Scientist: This site on a Sce7726 family protein from Campylobacterota mixes oily helix and loop side chains with lysines and glutamates. How can a nanobody cover the nonpolar surface without stranding those charges away from water?

The target sequence is: MSEADKIKIALFKRIFKEIKQNYIAVPELSLFSAVADMVVVNGDIHIYEIKSKVDSLSRLKAQLSRYKSCADKVTVVADEKFIPQLLDHPDMENIGIISVNNRIHFKIIKEATVSEMNGKDYMAYWTATEIKESLRGFKGHTKMTSEQAKEKFISTLNNEEMKKITIYKIKEKYGYEFLERKRLIKNKEYEKALESRFLNMKFKQITPLKMLPAYLFKDFE

The starting nanobody is: QVQLVESGGGLVQPGGSLRLSCAASGIIFGIPVAGWYRQAPGKQRELVARSFGGIIIDYADSVKGRFTISRDNDKSTVYLQMNSLKPEDTAVYYCNIRSPVVSSGKTENSWGQGTQVTVSS

Predicted starting complex, target first:
Amino acid sequence: MSEADKIKIALFKRIFKEIKQNYIAVPELSLFSAVADMVVVNGDIHIYEIKSKVDSLSRLKAQLSRYKSCADKVTVVADEKFIPQLLDHPDMENIGIISVNNRIHFKIIKEATVSEMNGKDYMAYWTATEIKESLRGFKGHTKMTSEQAKEKFISTLNNEEMKKITIYKIKEKYGYEFLERKRLIKNKEYEKALESRFLNMKFKQITPLKMLPAYLFKDFE
Amino acid sequence: QVQLVESGGGLVQPGGSLRLSCAASGIIFGIPVAGWYRQAPGKQRELVARSFGGIIIDYADSVKGRFTISRDNDKSTVYLQMNSLKPEDTAVYYCNIRSPVVSSGKTENSWGQGTQVTVSS
Repeated sequence: MSEADKIKIALFKRIFKEIKQNYIAVPELSLFSAVADMVVVNGDIHIYEIKSKVDSLSRLKAQLSRYKSCADKVTVVADEKFIPQLLDHPDMENIGIISVNNRIHFKIIKEATVSEMNGKDYMAYWTATEIKESLRGFKGHTKMTSEQAKEKFISTLNNEEMKKITIYKIKEKYGYEFLERKRLIKNKEYEKALESRFLNMKFKQITPLKMLPAYLFKDFE
Repeated sequence: QVQLVESGGGLVQPGGSLRLSCAASGIIFGIPVAGWYRQAPGKQRELVARSFGGIIIDYADSVKGRFTISRDNDKSTVYLQMNSLKPEDTAVYYCNIRSPVVSSGKTENSWGQGTQVTVSS
């Protein structure tokens, strides 16, 4: 496993201990033109960016700019060597900082603060196909362009509704992947846990309530 | 104008089931946000279930696992399947549909007149 992978596994383990239910954690999630190291959904959408001892901060400003538009909270999990530079960095206001040492032990340096998303920001979590399917009640929904569908979707829902439906969609899409990854990590099958995989077609044909435990949806979602 | 007609209410014993229907008519592009609300005597109207397209947004805690919202877009109809009914579920049940106005891009909230559900032994 790479240095970043070791930190990612340790971050999963921390999340499993600190959040008991009504959450998922998704690694390597594509959000527009960026790939988030980890997205944790627990009432809020929280993006974690990992900077291991072999990484650099050269791309961090661009990464944080993208994540701030896609999340309620953003936290950088960084090797302890980076902490002085991160504390002086002008783009770190409202950004959480967790230091990680050579033994992969975490220390919270600064907590992330919430920055509320608006309706269009949630589109980072939706495909055009998913948006069109959600508009099935509109006549002509199959003939909409991707931009027309996005505009109709955003205009129909208020911010509270958009947040709830987006959190539900993320849990529906990645819930089985998360549960299996959690099982693999608990069984110390770390490399398998970090492999990319998709739900098989059997699970895609079952409703979310039949396929996923109800406790993933019990939260204020 | 969107017009809503609820049906399927009635008197039922505890543990029984009912299926409420909400038929939508008028100038609509579908049923984008559909919900069921209820109001017991002397209480405020409360949310029971809400959905967008085929995605469930929420259920009230008191009905989770017992009630299911669904829809048939071809019939412009929203349903509430109510199982394991309790006396506490006694209320007038209202359908709500929010849809964009065709000519302006604004949204319109439409309410039905309600259907009585009474759960008693």

Colleague: All structures and binding outcomes here are computed, and none has been measured. Numbering runs sequentially along each chain rather than by an antibody scheme. At the start, the binder's three recognition loops, CDR1, CDR2 and CDR3, all reach the target.

Scientist: The starting design is the current lead, and the first trial is P100L. Binder Pro100, in CDR3, rests against target Phe138. Does the binder attach better after this edit?

Colleague: No, it is predicted to attach less well, and it has no reliable placement on the target. Leucine keeps the nonpolar character, so the loop may miss proline's rigid ring. Pro100 stays.

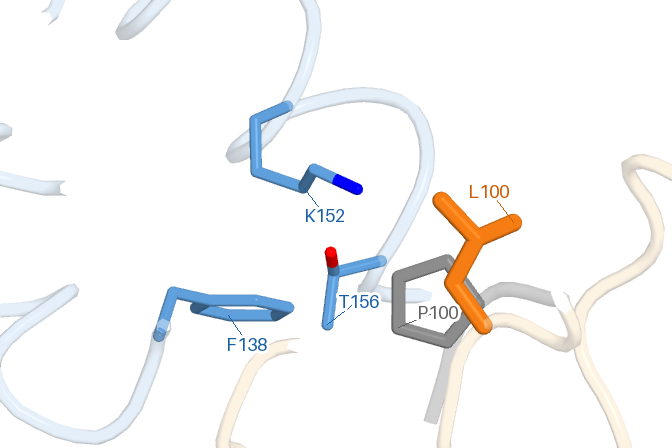
P100L near target Phe138, Lys152 and Thr156, with the old side chain gray, the new one orange and target residues blue. Here and below, any dashes link polar atoms that lie close in one sampled model; the discussion ignores those that don't recur across predictions.

Scientist: Binder Arg98, also in CDR3, forms a salt bridge with target Glu161. Any binding benefit from R98L?

Colleague: None. It's a predicted liability and is dropped. The bound arrangement is uncertain, but leucine cannot pair with a carboxylate, which probably explains the loss.

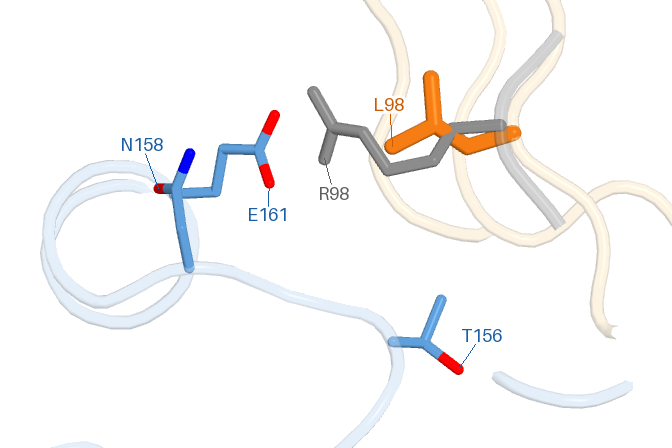
R98L overlaid on the earlier pose, near target Thr156, Asn158 and Glu161.

Scientist: Binder Phe29, in CDR1, touches target Phe138 and shares a backbone hydrogen bond with Lys139. Binder Phe52, in CDR2, sits among target Ser134, Leu135, Phe153, Thr156, Leu157 and Ile165. Would F29Y with F52W outcompete the current lead?

Colleague: No, the pair is predicted to lose, with no dependable binding geometry. Tryptophan may crowd the hydrophobic patch, or tyrosine's hydroxyl may lack a partner. The trial cannot separate them, and both phenylalanines stay.

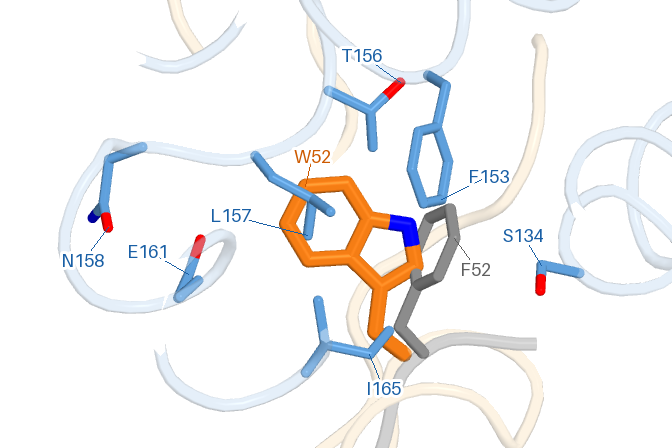
F52W overlaid on the earlier pose, among target Ser134, Phe153, Leu157 and Ile165.

Scientist: Binder Gly30, in CDR1, only grazes target Gly137 and Phe138. Give me a call on G30L: keep, cut, or indifferent?

Colleague: Cut; predicted binding worsens, and the nanobody's position becomes unclear. The loop may need glycine's backbone freedom or lack room for leucine.

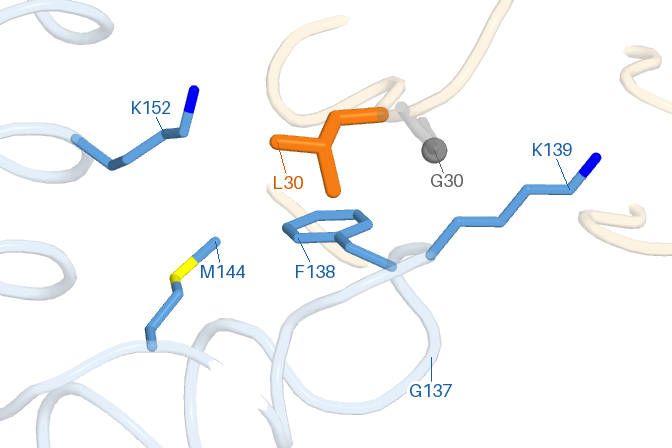
G30L near target Gly137, Phe138 and Lys139.

Scientist: In CDR1, binder Phe29 meets target Phe138 and Lys139, while binder Pro32 lies against target Phe138 and Thr156. Does F29S with P32S improve or worsen binding?

Colleague: It worsens predicted binding and leaves no trustworthy complex. Small polar serines may give up useful nonpolar contact or loop stiffness, though neither edit can be blamed alone. The current lead stands.

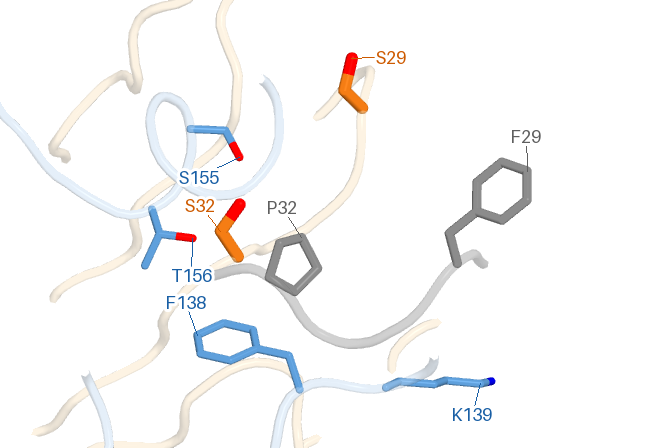
P32S and F29S near target Phe138, Lys139 and Thr156.

Scientist: Binder Ile56, in CDR2, just brushes target Tyr168. Estimate whether I56P improves, impairs, or maintains binding.

Colleague: It is predicted to improve binding, and this becomes the current lead. The nanobody shifts, leaving Pro56 lightly touching target Phe220 and bringing binder Pro100 against target Lys152. Binder Phe29 loses its hydrogen bond to target Lys139, and binder Pro32 leaves target Phe138. Binder Arg50 also moves away from the like charge of target Lys164. Proline may shape CDR2 for a better overall fit with less repulsion.

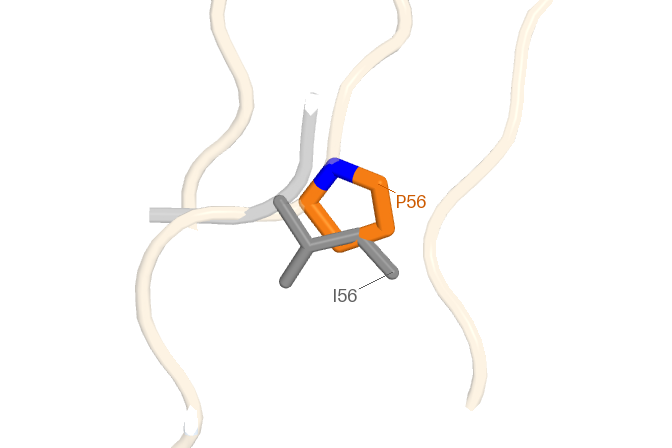
I56P with the old binder overlaid on the new pose and no target residue close enough to draw.

Scientist: Nearby, binder Gly54 has no consistent contact with the target. Does the binder attach better after G54D?

Colleague: Yes, it is predicted to attach better, so G54D joins I56P in the current lead. Asp54 makes no consistent contact either, although binder Ile97 now meets target Phe138. The contacts offer no direct explanation; an effect on loop shape is possible.

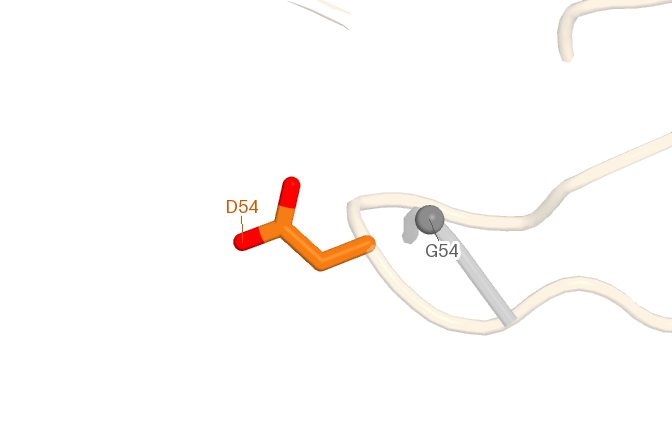
G54D, with no target residue close enough to draw.

Scientist: Binder Phe52 now nestles against target Ser134, Phe153, Leu157 and Ile165. Any binding benefit from F52L?

Colleague: None. It's a large predicted liability, with no reliable placement, so Phe52 stays. Leucine is hydrophobic too, but probably cannot fill this patch as the broad, flat ring does.

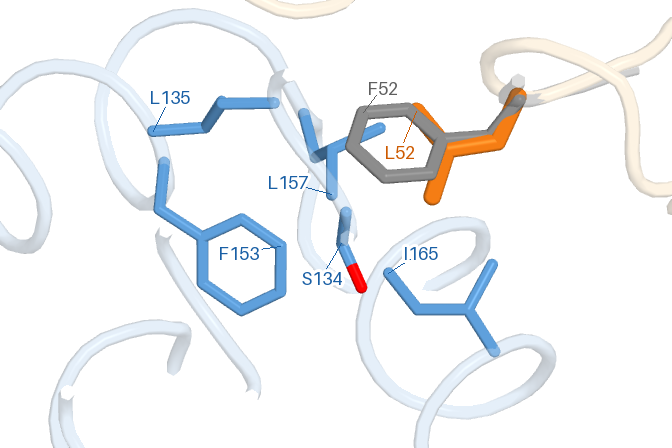
F52L overlaid on the earlier pose, among target Ser134, Phe153, Leu157 and Ile165.

Scientist: Binder Ile57, in CDR2, leans on target Glu161, and binder Thr107, in CDR3, skims target Ser155 and Thr156. Would I57E with T107S outcompete the current lead?

Colleague: No, it is predicted to lose badly, and both edits are discarded. Its contacts are uncertain. Placing a negative charge beside target Glu161 is a plausible cause, but T107S could contribute.

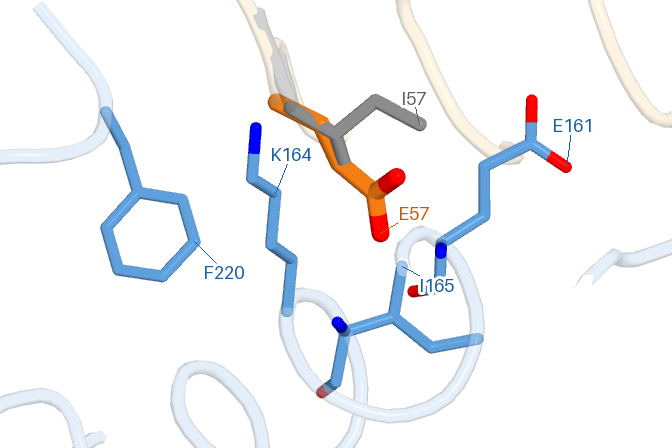
I57E overlaid on the earlier pose, near target Glu161, Lys164 and Ile165.

Scientist: Binder Arg50, in CDR2, lies along target Glu161 and forms a salt bridge with it. Your call on R50M: keep, cut, or indifferent?

Colleague: Cut; computed binding worsens sharply, and no convincing complex emerges. Methionine preserves a long, flexible side chain, which suggests that arginine's charge and hydrogen bonding are what matter.

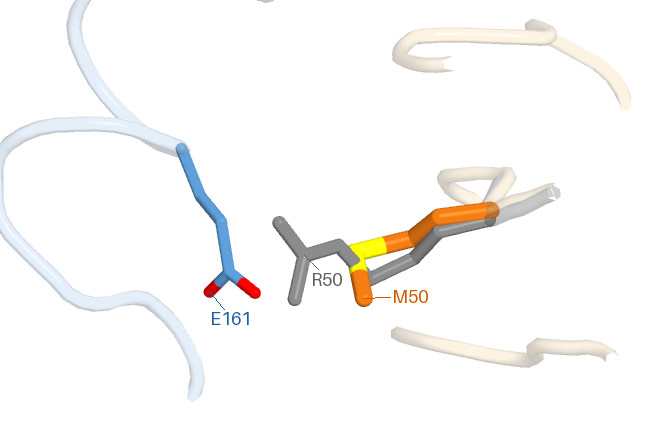
R50M overlaid on the earlier pose, beside target Glu161.

Scientist: Binder Val101, in CDR3, makes a backbone hydrogen bond to target Lys152. Does V101Q improve or worsen binding?

Colleague: Neither; the prediction looks neutral. Gln101 only grazes that lysine, and binder framework residue Arg71 loses its packing against target Phe138. Those contacts may contribute little here. The current lead keeps Val101.

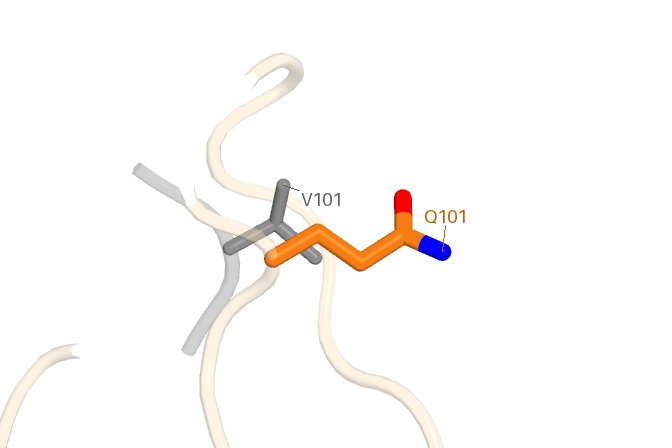
V101Q, with no target residue close enough to draw.

Scientist: Binder Pro56 makes only glancing contact with target Phe220. Estimate whether P56K improves, impairs, or maintains binding.

Colleague: It is expected to impair binding severely, and the bound geometry is unresolved. Proline stays. Its advantage over both isoleucine and lysine points toward backbone constraint, though lysine might also be repelled by target Lys164.

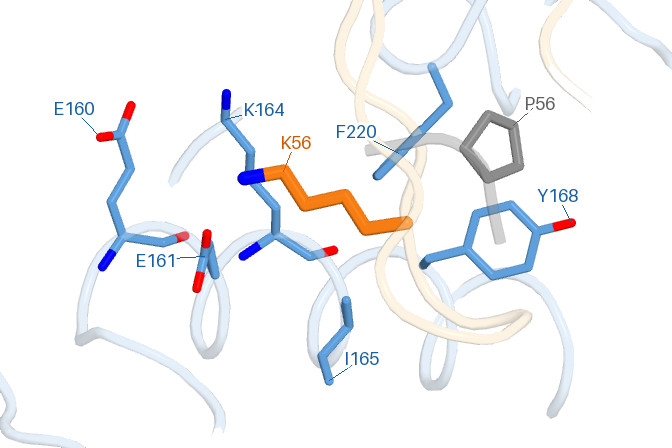
P56K overlaid on the earlier pose, near target Lys164, Tyr168 and Phe220.

Scientist: In CDR1, binder Phe29 now rests on target Thr142. Binder Ile31 contacts target Ser134, Leu135 and Arg136, sharing a backbone hydrogen bond with Leu135. Does the binder attach better after F29S with I31P?

Colleague: Yes, it is predicted to attach far better, and both edits enter the current lead. Ser29 lightly touches target Met144 and Lys152. Pro31 fits against target Ile131, Lys152 and Phe153, with a backbone hydrogen bond to Thr156. Binder Pro32, Val33 and Phe52 gain contacts with target Ser134, Leu157 and Trp126, respectively. Binder Asp58 loses its salt bridge to target Lys164, and binder Ile97 leaves target Phe138.

CDR1 appears to reseat itself against the hydrophobic helix surfaces. Neither edit earns sole credit, and since F29S also belongs to an earlier losing pair, its value may depend on its neighbours.

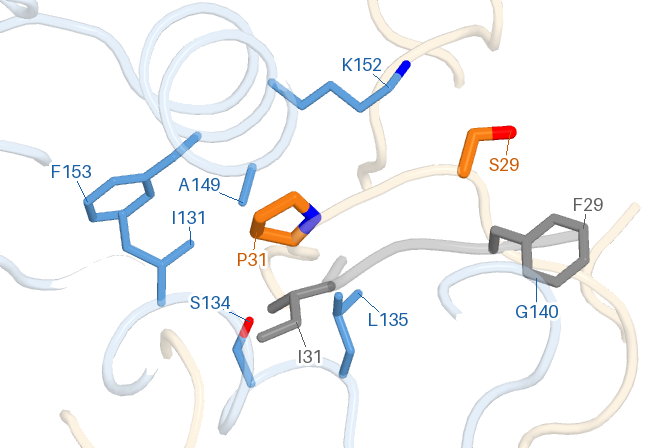
I31P and F29S near target Ile131, Leu135, Lys152 and Phe153.

Scientist: In this arrangement, binder Phe52 touches target Trp126, Ser134, Phe153, Leu157 and Ile165. Any binding benefit from F52L here?

Colleague: None. It's again a large predicted liability with no dependable placement, and is dropped. The same result on two backgrounds strengthens the inference that this patch needs phenylalanine's size and shape.

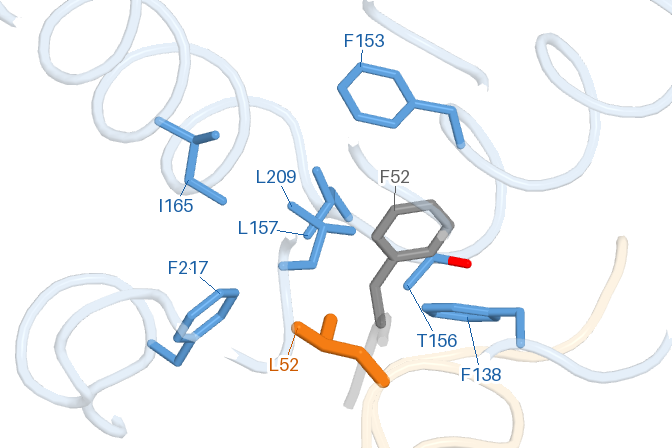
F52L near target Phe138, Phe153, Leu157 and Ile165.

Scientist: Binder Gly30 now brushes target Leu135, Met144 and Lys152, while binder Gly105, in CDR3, just reaches target Ser155. Would G30D with G105L outcompete the current lead?

Colleague: No, it is predicted to lose by a wide margin, with its position uncertain. Both glycines stay. Tight space or a demanding backbone turn at position 30 would fit G30L too, but G105L cannot be cleared of blame.

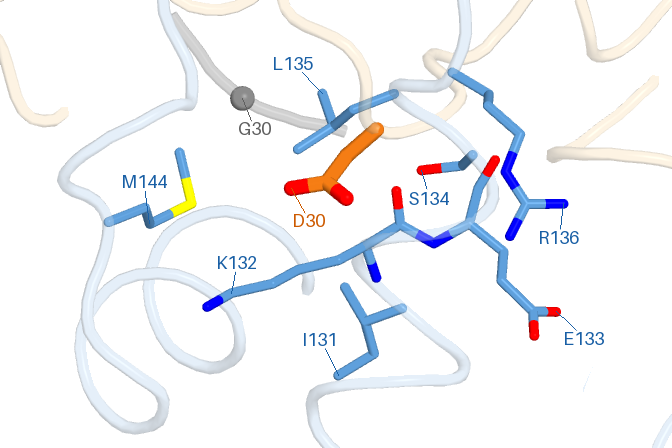
G30D overlaid on the earlier pose, near target Ile131, Leu135 and Met144.

Scientist: Binder Asp58, in CDR2, now has only slight contact with target Lys164. Keep, cut, or indifferent on D58E?

Colleague: Cut; modelled binding worsens greatly, and no reliable complex remains. Glutamate keeps the charge and adds just one methylene group. The old contact does not explain so large a loss.

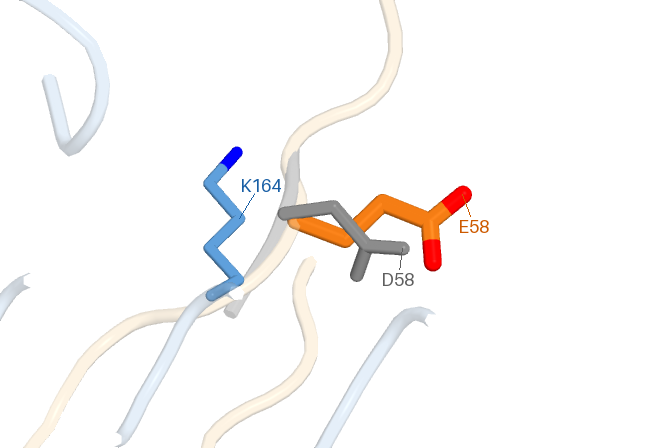
D58E overlaid on the earlier pose, beside target Lys164.

Scientist: Binder Pro32, in CDR1, sits against target Ser134. Does P32Q improve or worsen binding?

Colleague: It greatly worsens predicted binding, so Pro32 stays. Gln32 meets target Phe138, and binder Pro31 trades target Ile131 for Leu135. Binder Ile28 loses its backbone hydrogen bond with target Lys139, and binder Val33 leaves target Leu157. Binder Asp58 regains its salt bridge with target Lys164 and binder Pro100 reaches target Thr156, but these apparently cannot compensate. Proline probably holds CDR1 in register.

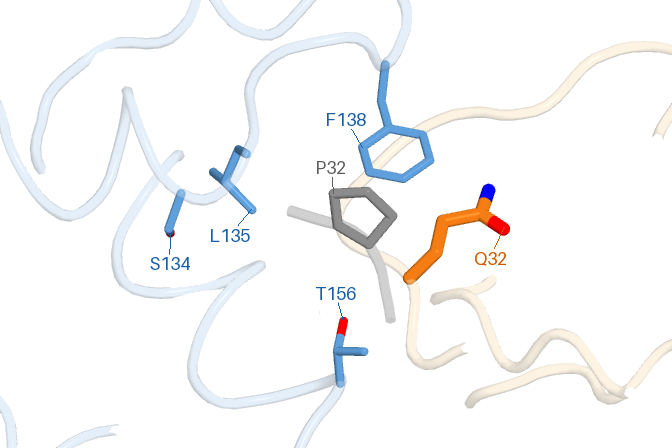
P32Q near target Ser134, Leu135, Phe138 and Thr156.

Scientist: Which design comes out best overall?

Colleague: The one carrying F29S, I31P, G54D and I56P. It is predicted to bind far better than the start, and its interface is modelled with confidence.

Its sequence is: QVQLVESGGGLVQPGGSLRLSCAASGIISGPPVAGWYRQAPGKQRELVARSFGDIPIDYADSVKGRFTISRDNDKSTVYLQMNSLKPEDTAVYYCNIRSPVVSSGKTENSWGQGTQVTVSS

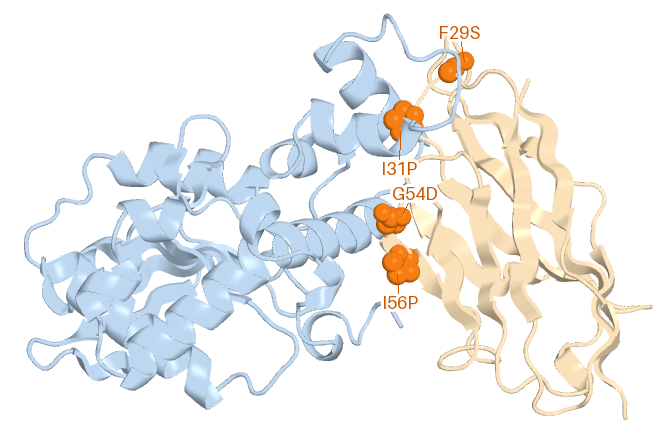
The whole final complex, with the target pale blue, the binder pale orange and side chains that differ from the start as orange spheres.

Scientist: So what does this target want from a binder?

Colleague: The predictions favor a closely fitted hydrophobic centre with matching charge beside it. Binder Phe52 covers target Trp126, Phe153, Leu157 and Ile165, flanked by binder Pro31, Val33, Ile55 and Ile57. Binder Arg50 and Arg98 both pair with target Glu161. Binder Ala24, Ile28 and Ser76 meet target Phe138, though no trial tests them.

They also favor particular loop shapes: binder prolines at 32 and 56, Pro31 together with Ser29, and glycine at 30. Pro100 is preferred to leucine in the starting design, and Asp54 helps for reasons the contacts leave open.

They argue against shrinking binder Phe52 to leucine, neutralizing either arginine, or lengthening Asp58. Tryptophan at binder position 52 and an acid at 57 are also suspect, though each appears only in a paired edit. Even a lightly touching residue needs care, since it may set the loop shape that brings the main contacts into place.